# Nanobody mutants against TonB

The target was the energy transducer TonB from *Cellvibrio fontiphilus*.

Target sequence: MKKSTMALTLLLAGCSSTPTTQKIPHYHPTPSIIQSSESPIYWLSDVVVPPDYPRAALINGVEGCAKIGFTIAPDGTTADPFVMQSFPEGIFDKVSIETALKLTFKPSDTNTNRVAVISSNIFTYGQSNRSFESLSAKCK

Starting nanobody, numbered sequentially along the chain: DVQLVESGGGLVQPGGSLRLSCAASESNFSLYTMAWYRQGPGEQRELVAVIFSDDGTDYADSVKGRFTISRDNAKNMVYLLMSNLRPEDTAVYYCNRPNGGPWGQGTQVTVSS

Folding the sequences together gives this model.
């Protein structure tokens, strides 16, 4: 059985499944600001989209998180997503990547030249408000 | 932020039926999985029924064949049709997104023994 394919080849692990085919945006050139902790200096959140819960995880009561890195492109869209941390491994990766690609950003006052940066976001998957912070902490 | 208002609960005899309604505040409602939960006295809240963004559904084993979840995306409504009710279905019923906005007040269903 061949691991494939699609969106991010590095994301396909274990038994193969065919993800929804959607072209993953790629940004060239490589951003010069690569420390995600500095991205709020350059870009402010604009559109925020909460993720949907994966069906199997919801039915089986699985909770967790995924921290997704991505490039903020000069037009404020996101590209080149990758998994920085996830818990449980692999469970929330795909939905979190798909959600990260829907986020948009506006340049801050210090980024009038719209310099691209690498940023990140932690997506949390819980069924109770009381577990939210403890779940996100697992993906720091 | 999304607000959820549950209604339609009440007192019903065993074997009876009720239809619960959930009004959700506007915005992207059709993109999200919605669910009904219930919480009996002294119990944790449990998932009862779920309707996915593609209108697929799933149910807790204890209610399969008796409960039907549905949604009306044009009205931002989710429904739970409960049939053949039993005393163990007595609980406060809540509607929510599984990945969680704040909980509403819920609606009480009491099935008299």
């Amino acid at each position: 059985m061949k691991k494939s394919t699609m969106a991010l080849t590095l994301l396909l692990a274990g038994c193969s499944s065919t993800p929804t085919t959607q072209k993953i945006p790629h940004y060239h050139p490589t951003p010069s600001i690569i420390q995600s902790s500095e991205s709020p200096i350059y870009w402010l959140s604009d559109v925020v989209v909460p993720p949907d819960y994966p069906r199997a995880a919801l039915i089986n009561g699985v909770e967790g998180c995924a921290k997704i890195g991505f490039t903020i492109a000069p037009d404020g869209t996101t590209a080149d997503p990758f998994v920085m941390q996830s818990f449980p491994e692999g469970i929330f990766d795909k939905v979190s990547i798909e959600t990260a690609l829907k986020l948009t950003f506006k340049p801050s006052d210090t980024n009038t030249n719209r310099v691209a940066v690498i940023s990140s976001n932690i997506f949390t998957y819980g069924q109770s408000n009381r577990s939210f912070e403890s779940l996100s902490a697992k993906c720091k | 932020d999304v607000q959820l208002v549950e209604s339609g609960g009440g007192l019903v005899q065993p074997g009876g039926s009720l239809r619960l309604s959930c009004a959700a505040s506007e915005s992207n409602f059709s993109l999200y999985t919605m669910a009904w939960y219930r919480q009996g006295p002294g119990e944790q809240r449990e998932l009862v029924a779920v309707i996915f963004s593609d209108d697929g559904t799933d149910y807790a084993d204890s209610v399969k064949g008796r409960f039907t979840i549905s949604r009306d995306n044009a009205k931002n409504m989710v429904y739970l049709l409960m049939s053949n009710l039993r005393p163990e279905d007595t609980a406060v019923y809540y509607c929510n997104r599984p990945n969680g906005g704040p909980w509403g007040q819920g609606t009480q269903v009491t099935v008299s023994s």

All structures and binding changes described here were computational predictions rather than experimental observations.

## 1. D58F and P98D

In the starting nanobody, the first baseline, CDR2 Asp58 rested against target Ile59, and CDR3 Pro98 against target Tyr53 and Leu58. Replacing both was predicted to impair binding severely. No reliable pose emerged, perhaps because a carboxylate at 98 suited those largely nonpolar neighbours poorly.

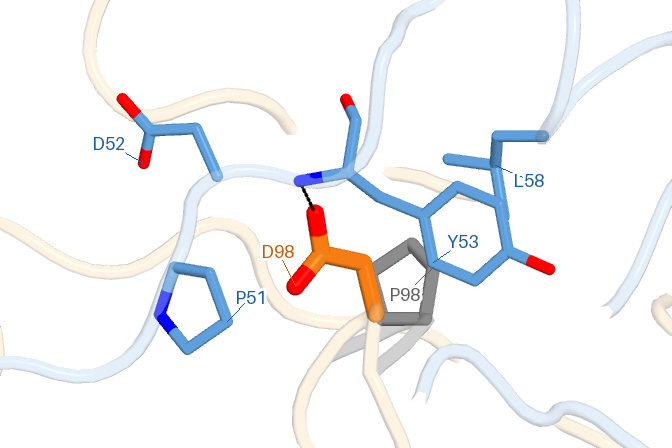
P98D near target Tyr53 and Leu58, with the old side chain gray, the new one orange and target residues blue. Each close-up shows one of several predicted models, with close polar atoms joined by dashes; only those that persist from model to model count as bonds in the text.

## 2. F52H, D58E and P102W

In CDR2, Phe52 touched target Arg55 and Asp58 touched target Ile59, while CDR3 Pro102 had no lasting contact. Predicted affinity rose sharply, and this mutant became the baseline.

The pose shifted, placing His52 against target Asp52 and Glu58 against Arg55, with Trp102 only grazing the target. Binder Thr33 gained a hydrogen bond to the backbone of target Tyr53, although binder Asp54 lost its salt bridge to Arg55. The gain may have reflected this overall rearrangement.

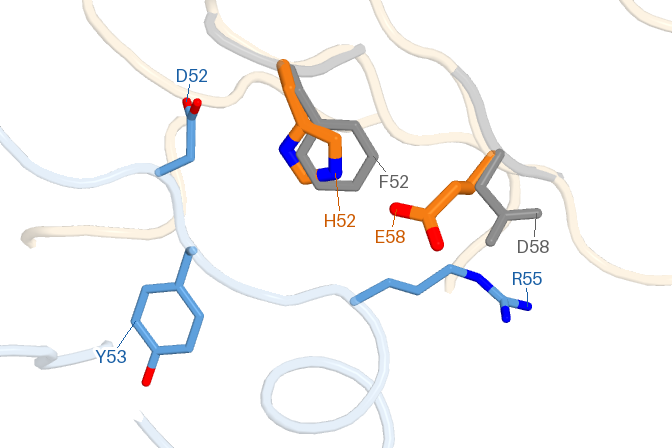
F52H and D58E with target Asp52, Tyr53 and Arg55.

## 3. G56L and E58D

CDR2 Gly56 made no persistent contact, whereas Glu58 lay against target Arg55. The pair of mutations was expected to hurt considerably. Asp58 nevertheless formed a salt bridge with Arg55, and Leu56 brushed the same residue, so the contacts did not explain the loss.

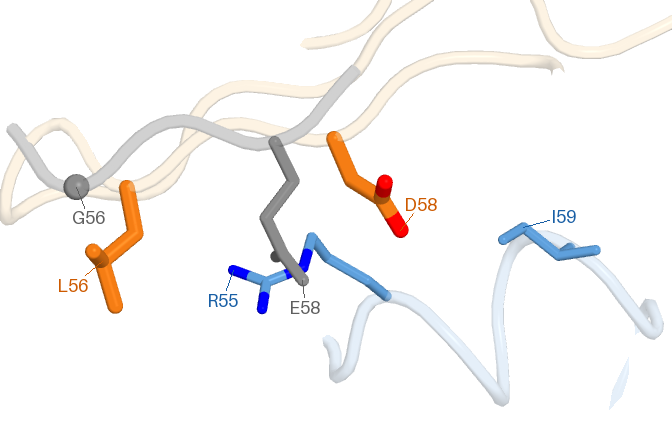
E58D and G56L with target Arg55 and Ile59.

## 4. E58D and G101Y

Glu58, beside target Arg55, was shortened again, and tyrosine replaced CDR3 Gly101, which skimmed target Gly126, Gln127 and Ser128. Predicted affinity fell steeply. The model could not place the binder with confidence, possibly because position 101 lacked room for a ring.

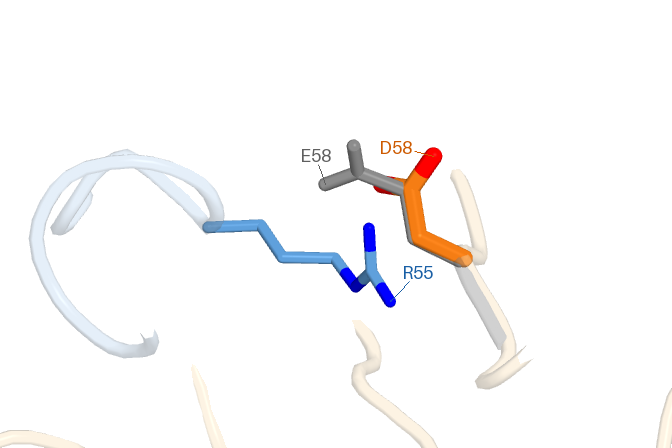
E58D with target Arg55.

## 5. S30R, G56L and N99W

Neither CDR1 Ser30 nor Gly56 touched the target consistently. CDR3 Asn99 contacted target Tyr53 and hydrogen-bonded to the backbone of Thr124 and Gly126. The combination was predicted to be very harmful, and without a dependable pose no single mutation could be blamed.

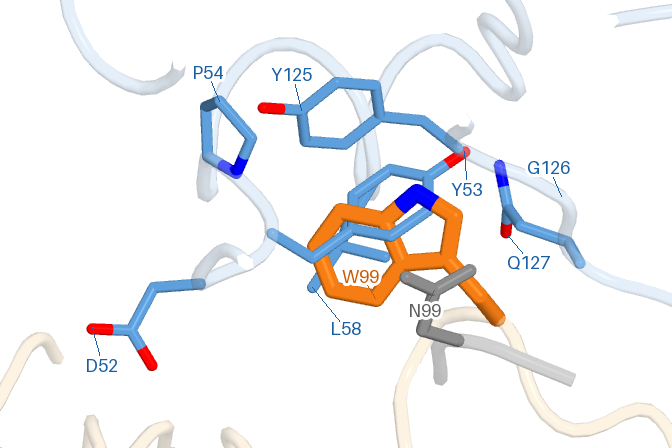
N99W near target Tyr53, Tyr125, Gly126 and Gln127.

## 6. H52D and E58D

Binder His52 sat against target Asp52, and Glu58 against target Arg55. Changing both to aspartate was predicted to improve binding, and the mutant was adopted as the baseline.

Both aspartates formed salt bridges with Arg55, and Asp58 also reached target Ile59. Binder Tyr32 gained a hydrogen bond to the backbone of target Pro50, and binder Tyr37 one to Gln127, while binder Ser53 lost its bonds to target Asp52. Since E58D had appeared in two poorer mutants, the benefit probably depended on pairing two carboxylates around the positively charged arginine.

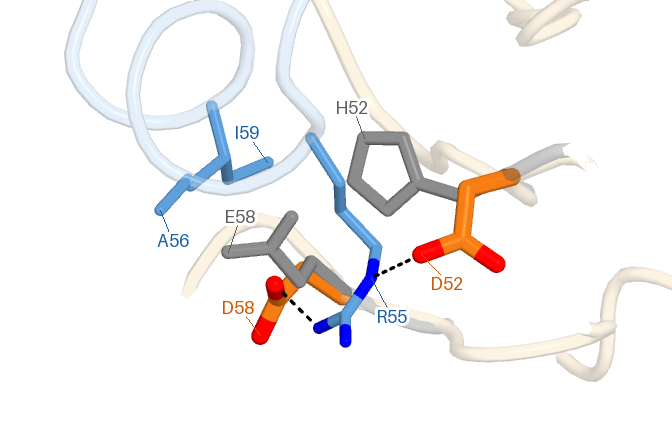
E58D and H52D with target Arg55, Ala56 and Ile59.

## 7. D52Q and G101D

Binder Asp52 was salt-bridged to target Arg55, and Gly101 now had no regular partner. With both replaced, predicted affinity decreased greatly and the pose became uncertain. Neutral glutamine could not preserve the ion pair, although losing the flexible glycine may also have mattered.

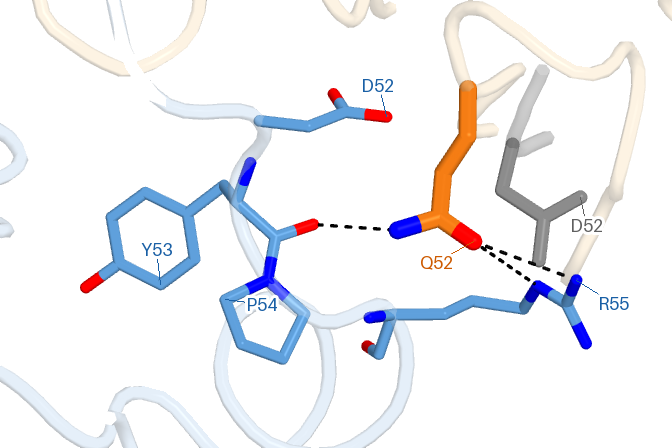
D52Q near target Asp52 and Arg55.

## 8. Y59M and P98Q

CDR2 Tyr59 lightly touched target Ile59, while Pro98 lay on target Tyr53 and Leu58. These mutations were predicted to impair binding markedly.

Met59 remained peripheral. Gln98 kept proline's partners, reached target Gln127 and bonded to the Gly126 backbone, but binder Tyr37 and Asn96 lost their hydrogen bonds to Gln127. Proline's rigidity may have held CDR3 in a more favorable shape.

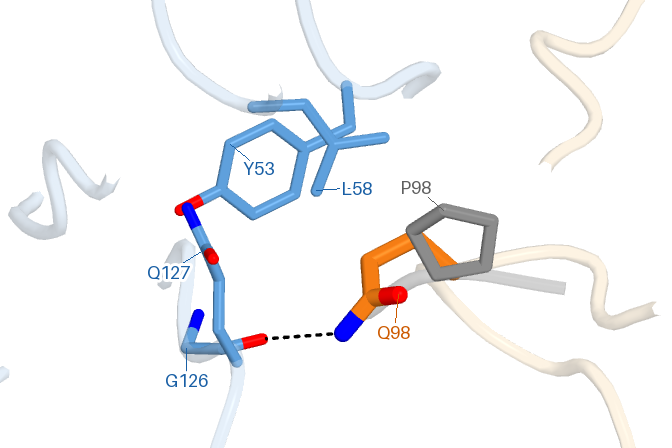
P98Q with target Tyr53, Leu58, Gly126 and Gln127.

## 9. V50W, S53N, P98Q and N99W

In CDR2, Val50 nestled against target Arg55, Leu58 and Ile59, and Ser53 grazed target Asp52. Pro98 and Asn99 shared target Tyr53, with Asn99 also engaging the stretch from Thr124 to Gln127. The mutant was expected to hurt binding badly. It yielded no credible pose, and crowding by tryptophan at the enclosed position 50 was one plausible cause.

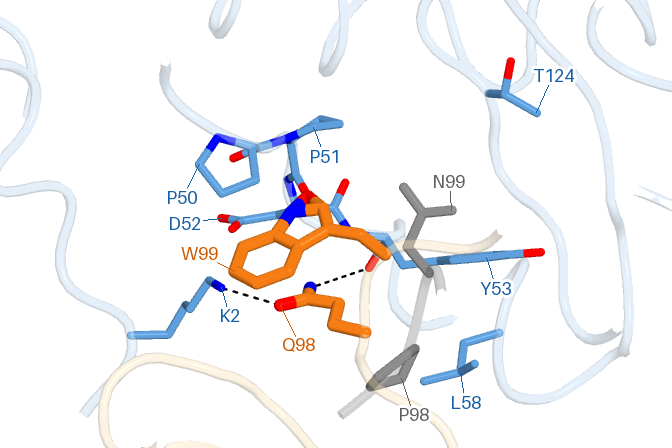
N99W and P98Q near target Tyr53, Leu58 and Thr124.

## 10. Y32W, D58E, Y59I and G100K

CDR1 Tyr32 contacted target Pro50 and Asp52, Asp58 paired with target Arg55, and Tyr59 brushed target Ile59. CDR3 Gly100 shared a backbone hydrogen bond with target Gly126. Predicted affinity fell a long way, and the binder's placement was unresolved. Several polar contacts had been put at risk together, leaving the cause unclear.

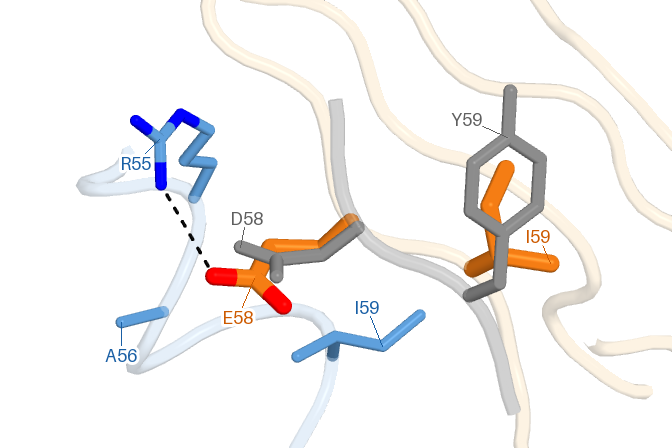
D58E and Y59I near target Arg55 and Ile59.

## 11. D52F, P98F, N99S and W102P

These mutations replaced binder Asp52, a partner of target Arg55, along with Pro98 and Asn99, both on target Tyr53, and Trp102, which lacked a stable contact. They were predicted to be highly harmful. No trustworthy complex resulted, perhaps because a salt bridge was removed just as the contact surface of CDR3 was reshaped.

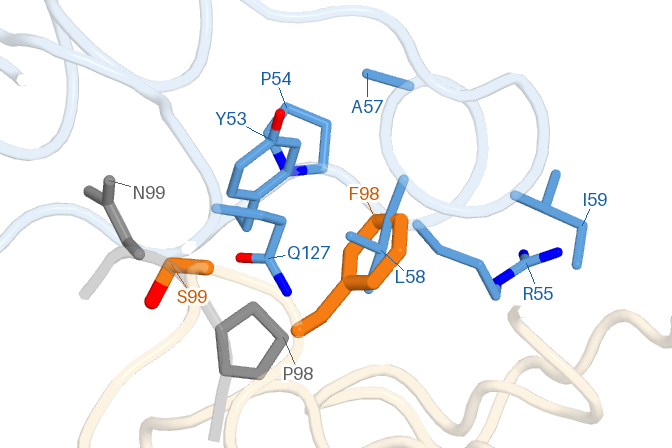
N99S and P98F near target Tyr53, Leu58 and Gln127.

## 12. T33R and G100S

CDR1 Thr33 hydrogen-bonded to target Asp52 and the Tyr53 backbone, while Gly100 bonded to target Gly126. Predicted affinity decreased substantially.

Arg33 gained a salt bridge with target Asp52 but brought its positive charge close to Arg55, against which binder Asp58 no longer packed. Ser100 lost the Gly126 bond. Repulsion and the missing backbone contact probably outweighed the new ion pair.

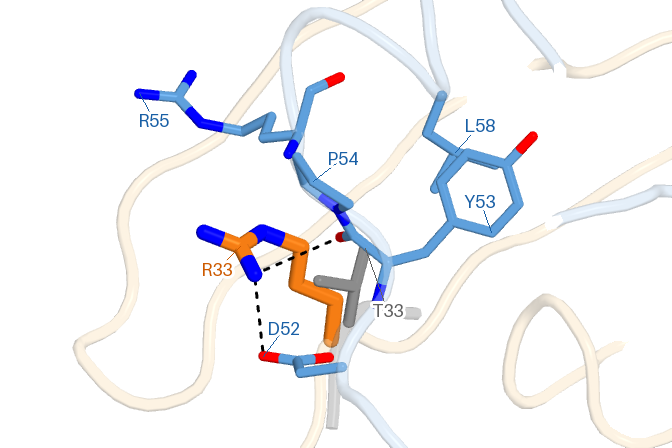
T33R with target Asp52, Tyr53, Pro54 and Arg55.

## 13. G56P and T57V

In this baseline, CDR2 Gly56 and Thr57 each hydrogen-bonded to target Arg55 through their backbones. Mutating them was expected to hurt. Both bonds disappeared, with Pro56 leaning on Arg55 and Val57 scarcely reaching it. Binder Asp52 also lay close to target Asp52, suggesting that the altered loop introduced repulsion.

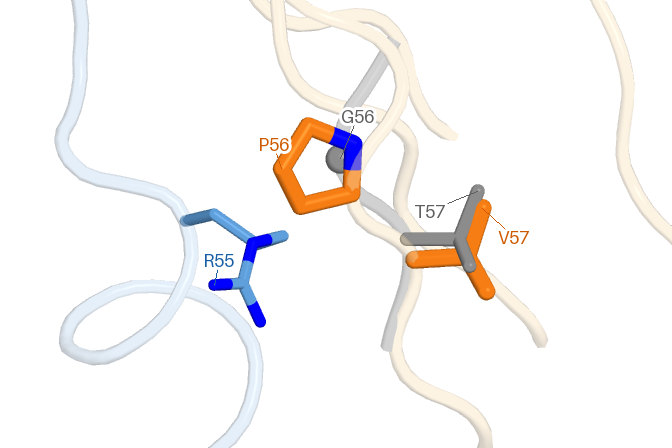
G56P and T57V with target Arg55.

## 14. Y32I and D52E

Tyr32 lay on target Pro50 and Asp52 and bonded to the Pro50 backbone, while binder Asp52 paired with target Arg55. The mutant was predicted to impair binding strongly.

Ile32 retained only the packing on Pro50. Glu52 kept the salt bridge but approached the like-charged target Asp52, so side-chain length appeared to matter as well as charge.

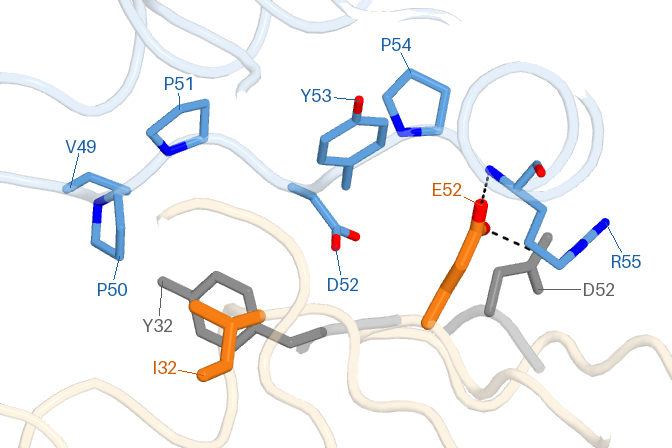
D52E and Y32I with target Pro50, Asp52 and Arg55.

## 15. L31F, V50T and N99Y

CDR1 Leu31 just reached target Asp52, Val50 contacted target Arg55, Leu58 and Ile59, and Asn99 lay against target Tyr53 and Tyr125 amid several hydrogen bonds. Predicted affinity fell heavily, and no convincing pose was found. A hydroxyl at position 50 may have suited the hydrophobic patch poorly, though it was not tested alone.

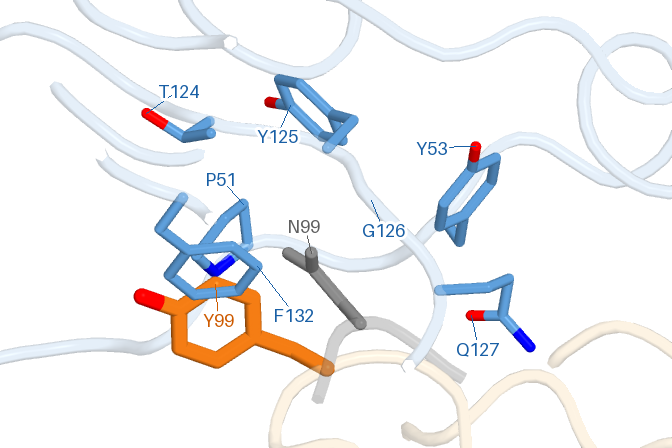
N99Y near target Tyr53, Thr124, Tyr125 and Gly126.

## 16. Y32L and G56R

Tyr32 hydrogen-bonded to the backbone of target Pro50, and the Gly56 backbone bonded to target Arg55. Their replacement was predicted to be very harmful.

Leu32 still touched target Pro50 and Asp52 but, like isoleucine, could not supply tyrosine's hydrogen bond. Arg56 lay against Arg55, where the two positive charges probably repelled each other.

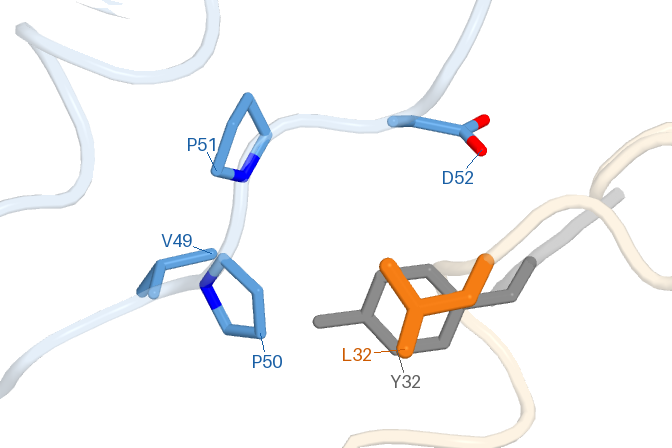
Y32L with target Val49, Pro50, Pro51 and Asp52.

## 17. D52F and N99F

Phenylalanine replaced both binder Asp52, salt-bridged to target Arg55, and Asn99, hydrogen-bonded to target Thr124, Gly126 and Gln127. Predicted affinity decreased sharply, and the pose could not be established. Neither ring offered a charge or a polar group, which may have accounted for the loss.

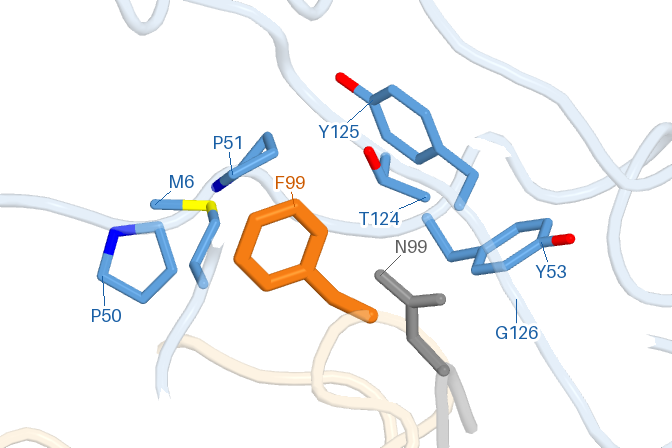
N99F near target Tyr53, Thr124, Tyr125 and Gly126.

## 18. G56L, Y59D, N99W and W102P

Gly56 bonded to target Arg55, Tyr59 grazed target Ile59, and Trp102 had no sustained contact. Asn99 touched target Tyr53 and Tyr125 and bonded to Thr124, Gly126 and Gln127. Predicted affinity increased, and all four mutations were retained.

Trp99 spread across target Tyr53, Tyr125, Gly126, Gln127, Arg130 and Leu135 and hydrogen-bonded to Thr124. Leu56 packed against Arg55, and binder Arg97 met target Pro50, while Asp59 stayed marginal and Pro102 made no steady contact. The broad indole surface plausibly offset the hydrogen bonds lost at Gln127 and Arg55. However, N99W had featured in two much poorer mutants, so any benefit apparently depended on the surrounding residues.

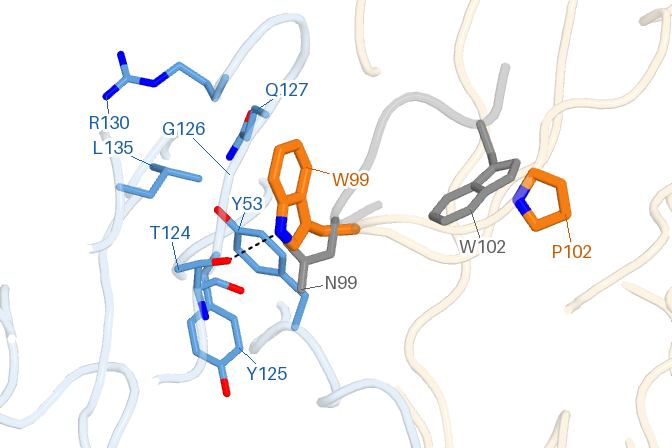
N99W and W102P with target Tyr53, Thr124, Tyr125, Arg130 and Leu135.

## The final design and the target's preferences

Mutant 18 was the best design overall, with a confidently modelled interface and a predicted affinity far above that of the starting nanobody. It carried F52D, G56L, Y59D and N99W, positions 58 and 102 having returned to their original residues.

Final sequence: DVQLVESGGGLVQPGGSLRLSCAASESNFSLYTMAWYRQGPGEQRELVAVIDSDDLTDDADSVKGRFTISRDNAKNMVYLLMSNLRPEDTAVYYCNRPWGGPWGQGTQVTVSS

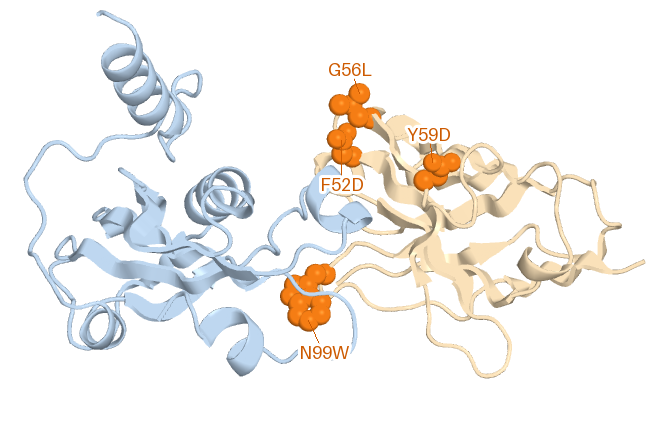
The whole final complex, with the target pale blue, the binder pale orange and side chains that differ from the start as orange spheres.

Because mutations were always combined, the preferences at individual positions remained inferences. Around target Arg55, the predictions favored short acidic side chains at binder positions 52 and 58. Beside these, binder Leu47, Val50 and Pro98 supplied nonpolar surfaces for the patch formed by target Tyr53, Leu58 and Ile59. In CDR1, the predictions favored Tyr32, which both packed on and hydrogen-bonded to target Pro50, and the small, polar Thr33, which bonded to target Asp52 and Tyr53. Position 99 needed to reach target Tyr53 and the stretch around Thr124, and the residues that worked there could both pack and hydrogen-bond: asparagine or, alongside Leu56, Asp59 and Pro102, tryptophan.

The predictions argued against positive charges near target Arg55, a longer or neutral replacement for binder Asp52, and aliphatic residues at position 32. They likewise favored leaving binder Val50, Pro98, Gly100 and Gly101 intact, since every mutant that altered one of them was computed to bind far more weakly.